Researcher: The target is a DUF3313 family protein from Hyphomonadaceae, possibly just one domain of it: MKRFAPLAALALMTAPAAIAGDIHVGLSPEFTEELEDEYGMREADYLVEEVQEDLTRELAKAGLDIARIDVTIVDAMPNKPTFKQLGDTPGLDYGGSKSIGGMKLSATAYDAAGNTLGELTYDWYETDIRNAGISTWQDAKRASDKFARKFVKQLSAGSPSGS

The starting nanobody, numbered sequentially along its chain: QVQLVESGGGLVQAGGSLRLSCGASGTISRFYTMGWYRQASGKQRELVASIYSDGTTRYADSVKGRFTISRDNAKNTVYLQMNSLKPEDTAVYYCKAISIDGHTKTKYWGQGTQVTVSS

The two are predicted to dock like this:
């Protein structure tokens, strides 16, 4: 959600307790090319939204008020075929196709003055095909959840008492 | 450490064929994704073809119907059969492989092999 502009109409402004600030999630240029070439660009919004939701949840649970978090999805792999892959290969069997997925993320958190509060590069891919997810991005979603928990825990540990 | 070694490049007349091979050395579990990229002089590296552990393949539009990727999982080897070659296919061809160890994805690149297609 965008911050209200200072010239916007007046409203009684109270800072929400323990609410995350701006969370901006983007894609690396290299992963954008993979989406265009292999997985399909329609997958981008889904992945971005999952990362935003995971961070929002964990920040709220920790009671952290972080002014801005910038996240880059550096890489991701689906564990089942995407819509583009199915469309590009007539007869490809979604149910019978299985691989290993995951995600790599890079994130930086800032305070209201723009100082860096913390950074994390997180890389998690499933290693056992028997544990691979049953939906297209389930392993990547698992990686996002693990990233969000780890990053927020790191930010909490670096914060003095009274966030 | 894992090393990828390409072979099979060379000079060929337009309309001809070449078969590239890329083998892995060193101690490693199975690769999950293997593929071929190419870089023509003055251009960015581009995907040519990739093959997943389940045998699913993907091709750049410019090579569909002319190139075929295949793999031998027991040997950790990937192949690229290139038919109906055009001068536009002239490039250094690089092998790429992906492994996952300890939940970390690692990309490996070969040193490249030159393919030159004369008219």
């Amino acid at each position: 959600m965008k911050r209200f502009a200072p010239l916007a109409a007046l409203a009684l402004m109270t800072a929400p307790a323990a609410i995350a600030g701006d969370i901006h999630v983007g894609l690396s240029p290299e992963f954008t090319e993979e989406l265009e070439d292999e997985y399909g660009m329609r997958e981008a919004d889904y992945l971005v939204e999952e990362v935003q939701e995971d961070l929002t949840r964990e920040l709220a649970k920790a009671g952290l008020d972080i002014a801005r978090i910038d996240v880059t999805i550096v890489d991701a792999m689906p564990n089942k075929p995407t819509f583009k892959q199915l469309g590009d290969t007539p007869g490809l069997d979604y149910g019978g196709s299985k691989s290993i997925g995951g995600m790599k993320l890079s994130a930086t958190a800032y305070d209201a003055a723009g100082n860096t509060l913390g950074e994390l590069t997180y890389d998690w891919y499933e290693t056992d095909i028997r544990n691979a997810g049953i939906s297209t991005w389930q392993d990547a979603k698992r990686a996002s959840d693990k990233f969000a928990r780890k990053f927020v825990k790191q930010l909490s540990a670096g914060s003095p008492s009274g966030s | 450490q894992v090393q990828l070694v390409e072979s099979g490049g060379g000079l060929v007349q337009a309309g001809g064929s070449l078969r590239l091979s890329c083998g892995a050395s060193g101690t490693i579990s199975r690769f999950y994704t293997m593929g071929w990229y190419r870089q023509a002089s003055g251009k960015q590296r581009e995907l040519v073809a990739s093959i997943y552990s389940d045998g699913t393949t993907r091709y750049a539009d410019s090579v569909k119907g002319r190139f075929t990727i295949s793999r031998d999982n027991a040997k950790n080897t990937v192949y690229l059969q290139m038919n109906s070659l055009k001068p536009e296919d002239t490039a250094v061809y690089y092998c790429k492989a992906i492994s996952i160890d300890g939940h970390t994805k690692t990309k490996y690149w070969g040193q490249g092999t030159q393919v030159t297609v004369s008219s």

Modeller: Every structure and binding effect here is computed, not measured.

Researcher: The first mutant combines T33K in the binder's CDR1 with T56Q in CDR2. T33 has no steady target contact, and T56 only grazes target L92. Does it bind more tightly than the starting design?

Modeller: Yes, it is predicted to bind far more tightly, and it becomes the reference. K33 forms a salt bridge with target E38, Q56 hydrogen-bonds to the backbone of target K98, and binder Y32 gains a hydrogen bond to the backbone of target I100. The longer side chains probably reach polar partners that threonine cannot, though their contributions can't be separated.

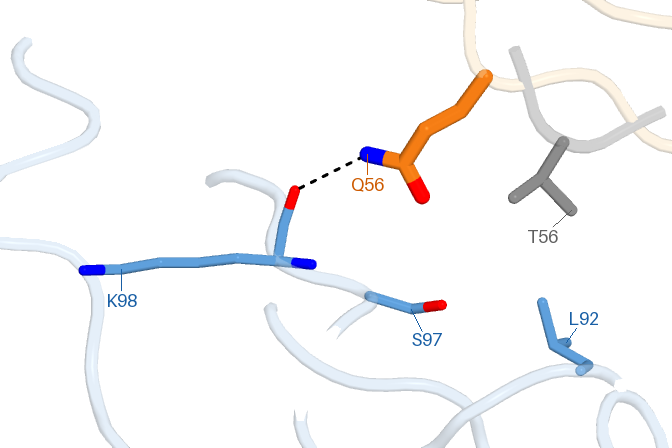
T56Q near target L92, S97 and K98, with the old side chain gray, the new one orange and target residues blue. Throughout, dashed lines are the polar contacts of just the one model drawn; the description keeps to bonds found in a majority of the models.

Researcher: Q56M replaces the glutamine bonded to target K98, and G102W replaces a CDR3 glycine with no steady contact. Would they impair recognition?

Modeller: Yes, severely, according to the prediction. No reliable pose emerges. Methionine cannot make glutamine's hydrogen bond, and tryptophan may crowd the loop, so either could be responsible.

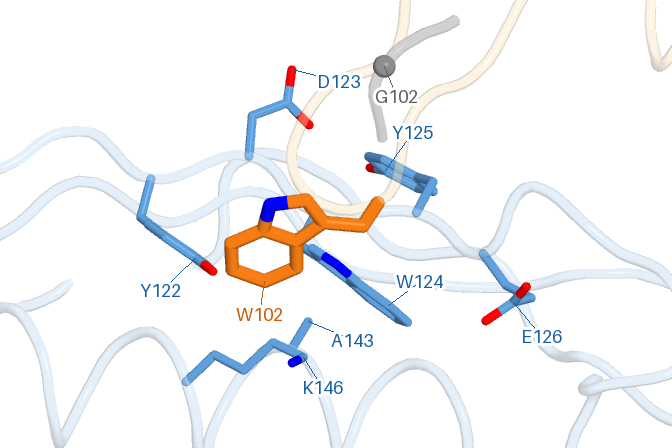
G102W laid onto the earlier pose, near target D123, W124, Y125 and E126.

Researcher: Binder R58, in CDR2, rests against target L92. What is the expected outcome of R58N?

Modeller: Probably diminished binding. N58 only brushes target E38 and T89, while binder Q56 trades its bond to K98 for packing on L92. Arginine's long chain may both cover the leucine and keep Q56 in position.

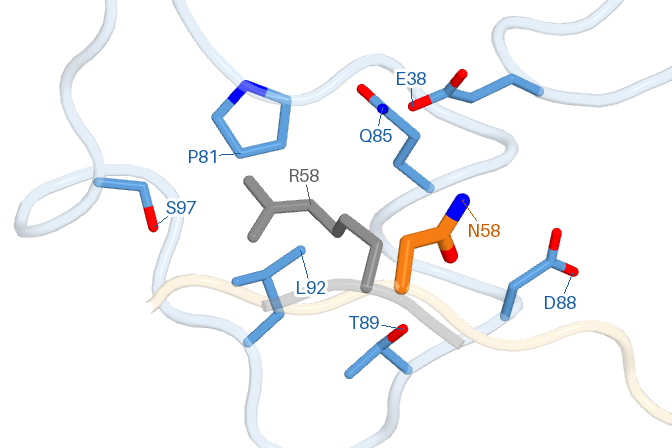
R58N near target E38, T89 and L92.

Researcher: Next, G102S with H103M in CDR3. G102 has no steady partner, but H103 packs against target W124 and T127, hydrogen-bonds to W124 and the Y125 backbone, and pairs its own backbone with that of Y125. Briefly, the effect on binding?

Modeller: A large predicted loss, with no dependable pose. Losing so well connected a histidine is a plausible cause, but this pair doesn't isolate it.

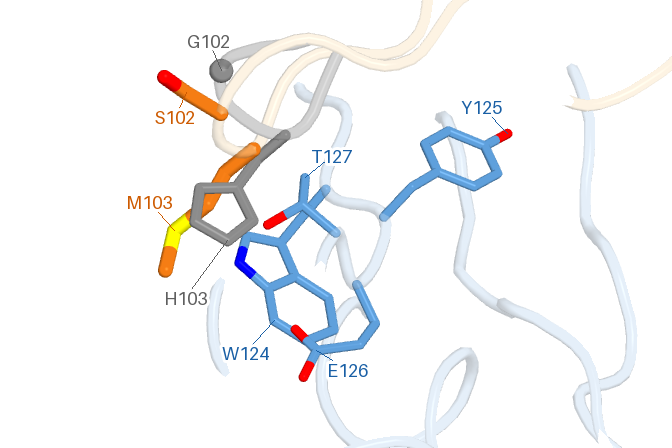
G102S and H103M near target W124, Y125 and T127.

Researcher: H103N changes that same histidine, and K105W replaces a CDR3 lysine that forms a salt bridge with target D75 and lies against M77 and Y125. Would the pair leave binding unaffected?

Modeller: No, predicted binding drops sharply, and the complex can't be placed with confidence. Asparagine lacks histidine's ring and tryptophan lacks lysine's charge, so the loop may lose its hold on the target's strands at either position.

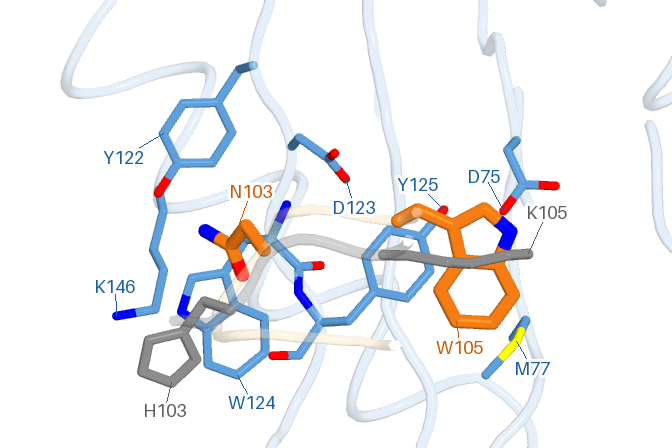
H103N and K105W laid onto the earlier pose, near target D75, M77, W124 and Y125.

Researcher: Q56I alone replaces the glutamine bonded to the backbone of target K98. Does this mutant bind more tightly than the reference?

Modeller: No, modelled binding is much weaker. I56 scarcely meets target L92. Binder R58 moves from L92 to target E38, and binder K96 loses its salt bridge with target E34, although binder Y32 gains a hydrogen bond to target S99. A branched, nonpolar side chain cannot bond to the backbone, which seems to unsettle contacts well beyond this position.

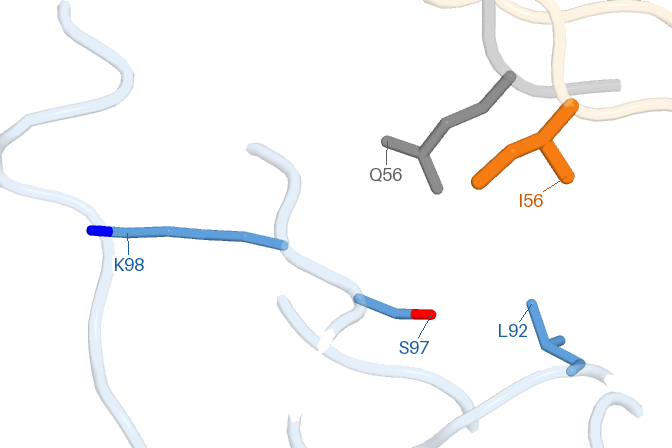
Q56I near target L92, S97 and K98.

Researcher: R58S changes the arginine on target L92, and I98R changes a CDR3 residue in faint contact with target M77. Would recognition suffer?

Modeller: Yes, it is predicted to suffer greatly, and no trustworthy pose remains. Serine is probably too short to cover L92, and arginine may fit poorly at 98, but the blame can't be divided.

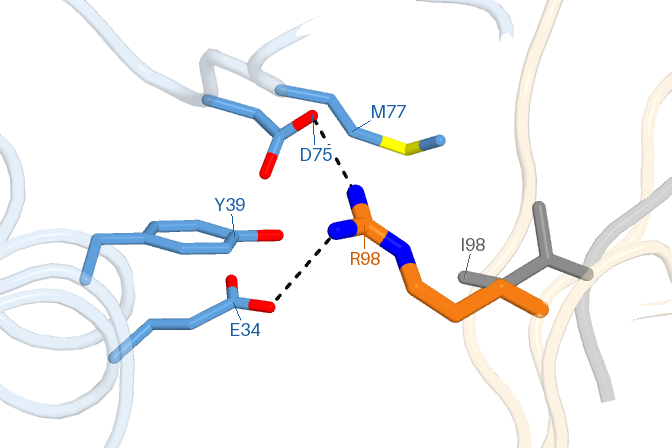
I98R near target E34, Y39, D75 and M77.

Researcher: The binder's I100, in CDR3, packs against the target's own I100 and Y125. What should we expect from I100V?

Modeller: Weaker predicted binding. Valine still meets target I100 but loses Y125. Binder L47 also loses contact with target E38, and binder K107 its salt bridge with target D75. Isoleucine's extra carbon appears necessary to span this hydrophobic patch.

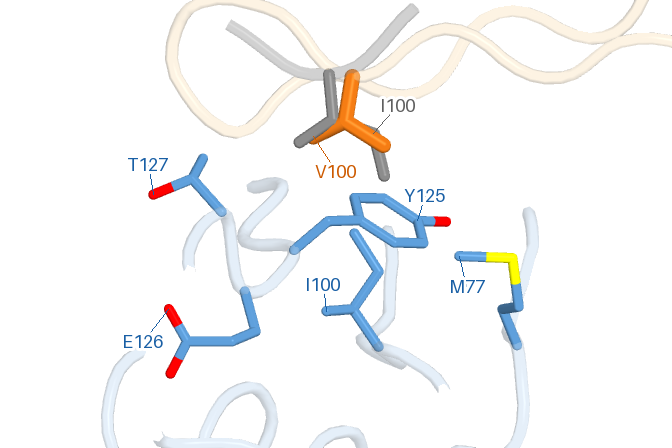
Binder I100V near target M77, I100 and Y125.

Researcher: Binder I98 just skims target M77. In short, what does I98Y do to binding?

Modeller: It impairs it in the prediction. Y98 finds no steady partner, binder Q56 loses its bond to target K98, and binder R58 leaves target L92. The local contacts don't explain those distant losses; perhaps I98 helps shape CDR3.

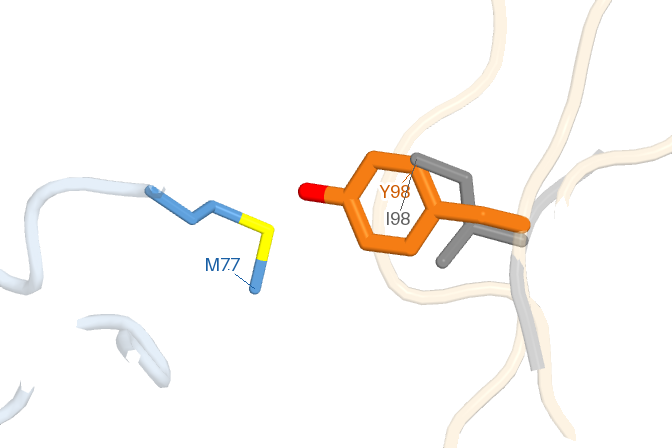
I98Y near target M77.

Researcher: K105Q replaces the lysine that pairs with target D75 and packs on M77 and Y125. Is binding unaffected?

Modeller: No, it is expected to fall. Q105 keeps the Y125 contact but loses M77, and offers D75 a neutral hydrogen bond in place of the salt bridge. Binder K33 gains a bond to target Y39, while binder Y32 loses its bond to target I100 and binder R58 leaves L92. Both lysine's charge and its length probably matter.

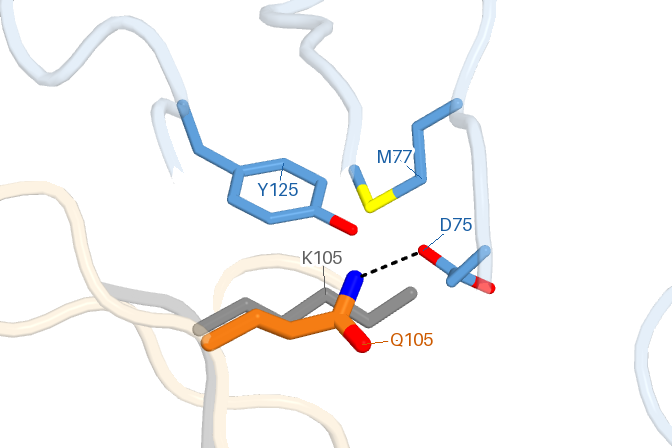
K105Q near target D75, M77 and Y125.

Researcher: Now H103M by itself, replacing the histidine set against target W124, Y125 and T127. Is binding tighter than with the reference?

Modeller: No, it is predicted to be far weaker, with no reliable pose. This change is therefore sufficient for a large loss without G102S. Methionine could in principle keep the backbone pairing, so histidine's flat, hydrogen-bonding ring is probably what secures the loop.

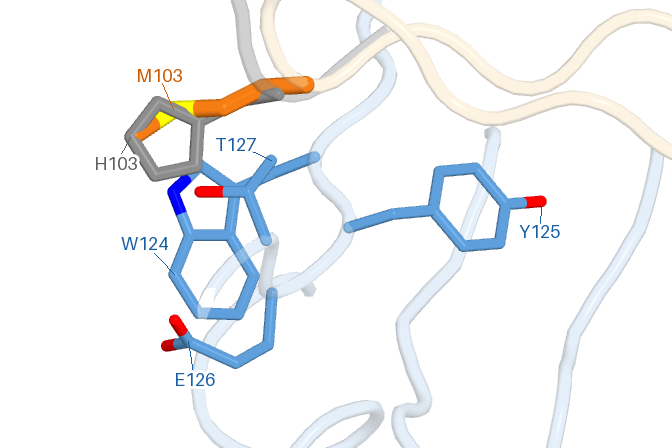
H103M near target W124, Y125 and T127.

Researcher: Binder Y32, in CDR1, lies on target M77 and I100 and bonds to the I100 backbone, while Q56 bonds to target K98. Would Y32N with Q56D impair recognition?

Modeller: Yes, the prediction has it impaired. N32 hardly reaches target I100, and D56 bonds to target S97 instead of K98. Binder K107 gains a salt bridge with target E30. Lost aromatic packing or the shorter, charged side chain at 56 could each account for the decline.

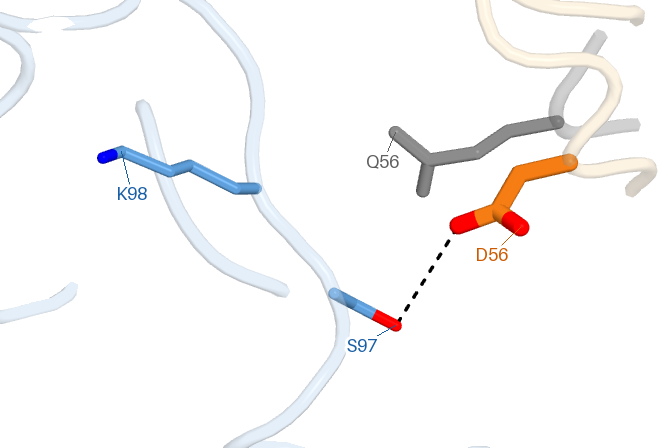
Q56D near target S97 and K98.

Researcher: And the expected outcome of Y32R alone, replacing that tyrosine on target M77 and I100?

Modeller: Probably reduced binding. R32 still leans on target I100, but the backbone bond and M77 contact disappear, and binder R58 leaves target L92. A flexible, charged chain seems a poor substitute for a ring on this nonpolar surface.

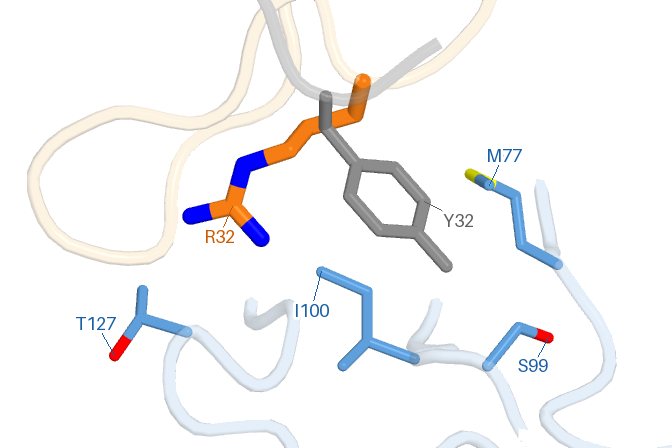
Y32R near target M77, S99 and I100.

Researcher: R58G removes the side chain resting on target L92. Briefly, what happens to binding?

Modeller: Predicted binding weakens. G58 has no steady contact, and binder L47 comes away from target E38, though binder Y32 now packs on target S99. As with asparagine, the likely problem is too little reach to cover L92.

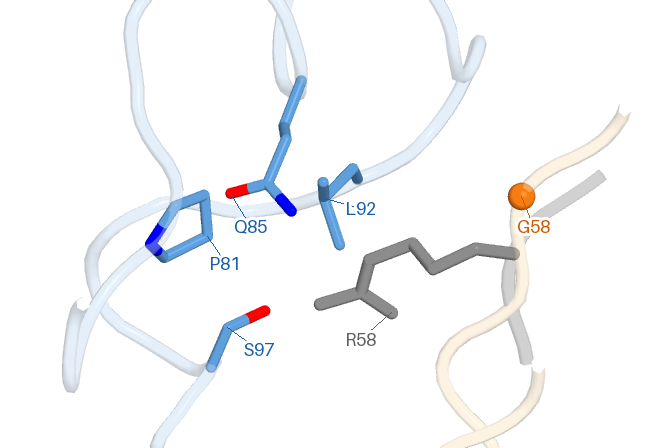
R58G near target Q85, L92 and S97.

Researcher: The next mutant pairs Y32F with I100F. Binder Y32 touches target M77 and bonds to target I100, and binder I100 sits on target I100 and Y125. Would binding stay the same?

Modeller: No, the modelled drop is steep, and no convincing pose is found. F32 lacks the hydroxyl for hydrogen bonding, and F100 may be too bulky for the patch they share. Neither change is isolated here.

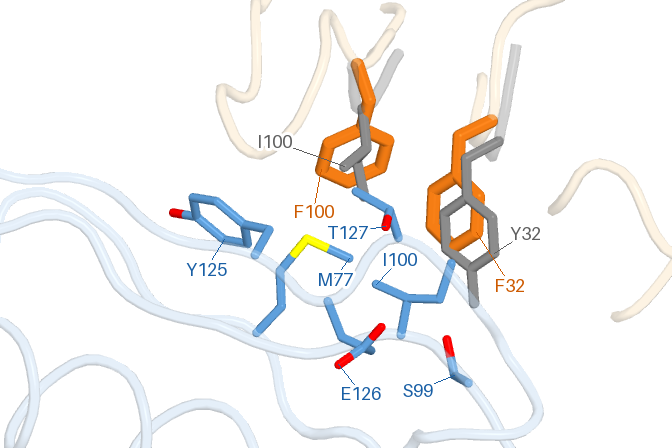
Binder Y32F and I100F near target M77, I100 and Y125.

Researcher: Binder Y52, in CDR2, packs against target S99 in the reference. Does the Y52F mutant bind more tightly?

Modeller: Yes, it is predicted to, and it becomes the new reference, keeping K33 and Q56. F52 itself only grazes S99, and the gains lie in the binder's framework: R45 forms a salt bridge with target D37, while D61 makes a backbone hydrogen bond with target D88 and packs on P90. Dropping the hydroxyl may let the binder settle differently, but the contacts at 52 don't explain the improvement.

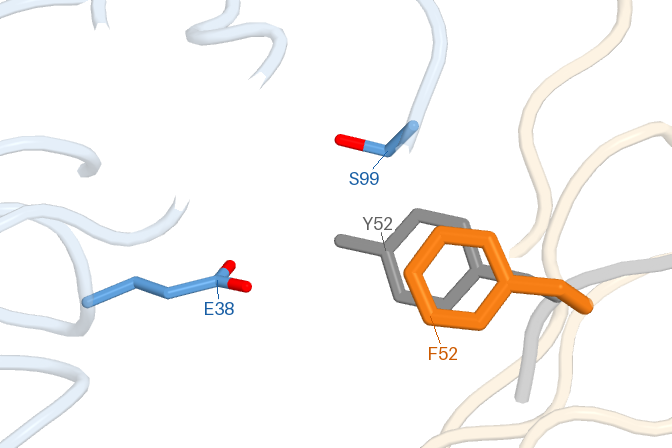
Y52F near target E38 and S99.

Researcher: On this reference, R58N changes the arginine on target L92, and G102D the glycine without a steady contact. Would they harm recognition?

Modeller: Yes, badly, in the prediction. N58 packs against and hydrogen-bonds to target E38, and D102 just brushes target T127. Binder Y32 loses its bond to target I100, binder Y37 its bond to E38, and binder R45 its salt bridge with target E33. N58 may compete with Y37 for E38, and aspartate may be unwelcome near target E126, but the two effects can't be separated.

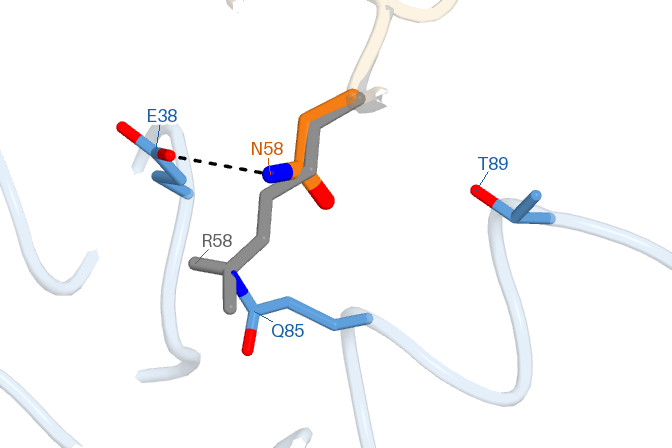
R58N near target E38, Q85 and T89, with the old binder laid onto the new pose.

Researcher: What is the expected result of R58N with I98V? In the reference, R58 covers target L92 and I98 lightly touches target M77.

Modeller: Probably much weaker binding. The pose shifts, with N58 against target E38 and V98 lacking a steady partner. Binder L47, S50 and Q56 pick up target D37, E38 and L92 respectively, but binder Y37 loses its bond to E38, and binder R45 its salt bridges with target E33 and D37. The new contacts apparently don't repay those losses, and either change may contribute.

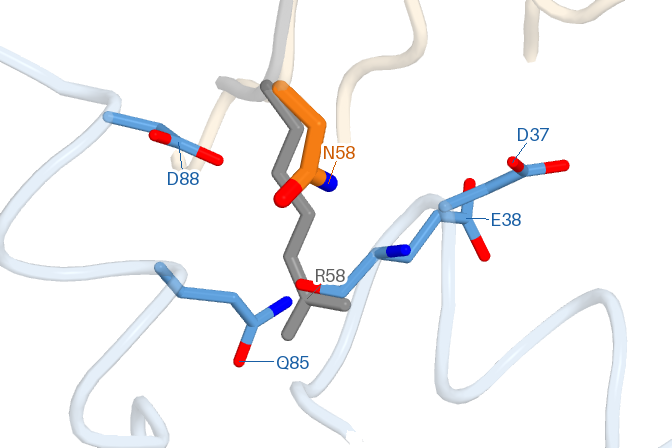
R58N near target D37, E38, Q85 and D88, with the old binder laid onto the new pose.

Researcher: Which design is best overall?

Modeller: The one carrying T33K, Y52F and T56Q. It is predicted to bind far better than the start, with a moderately confident interface: QVQLVESGGGLVQAGGSLRLSCGASGTISRFYKMGWYRQASGKQRELVASIFSDGQTRYADSVKGRFTISRDNAKNTVYLQMNSLKPEDTAVYYCKAISIDGHTKTKYWGQGTQVTVSS

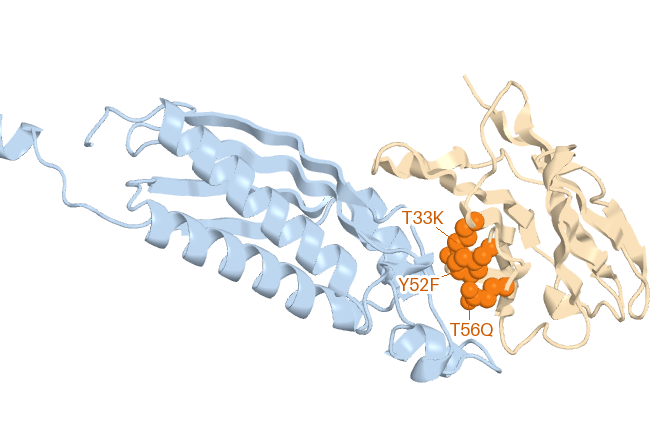
The final complex, with the target pale blue, the binder pale orange and the side chains that differ from the start as orange spheres.

Researcher: So what does this target want from a binder?

Modeller: The predictions favor positive charge facing its acidic residues. Binder K33, R45, K96, K105 and K107 pair with the helical stretch of target E30, E33, E34, D37 and E38, and with D75 on a strand. Among these, only 105 has a single-change comparison, and lysine beats glutamine.

They also favor closely fitted side chains around target M77, I100 and W124 to T127: histidine at binder 103 for packing and hydrogen bonds, isoleucine at 100 to span the hydrophobic patch, and tyrosine at 32 to pack and bond to the backbone. Along the target's loop from L92 to S99, they prefer a long polar glutamine at binder 56, a far-reaching arginine at 58 and phenylalanine over tyrosine at 52.

They argue against replacing H103, shortening 58 or 100, and putting a nonpolar residue at 56. Binder I98 is best kept despite its faint contact. Keeping G102 is also prudent, although it only changes alongside other residues, so its own role remains uncertain.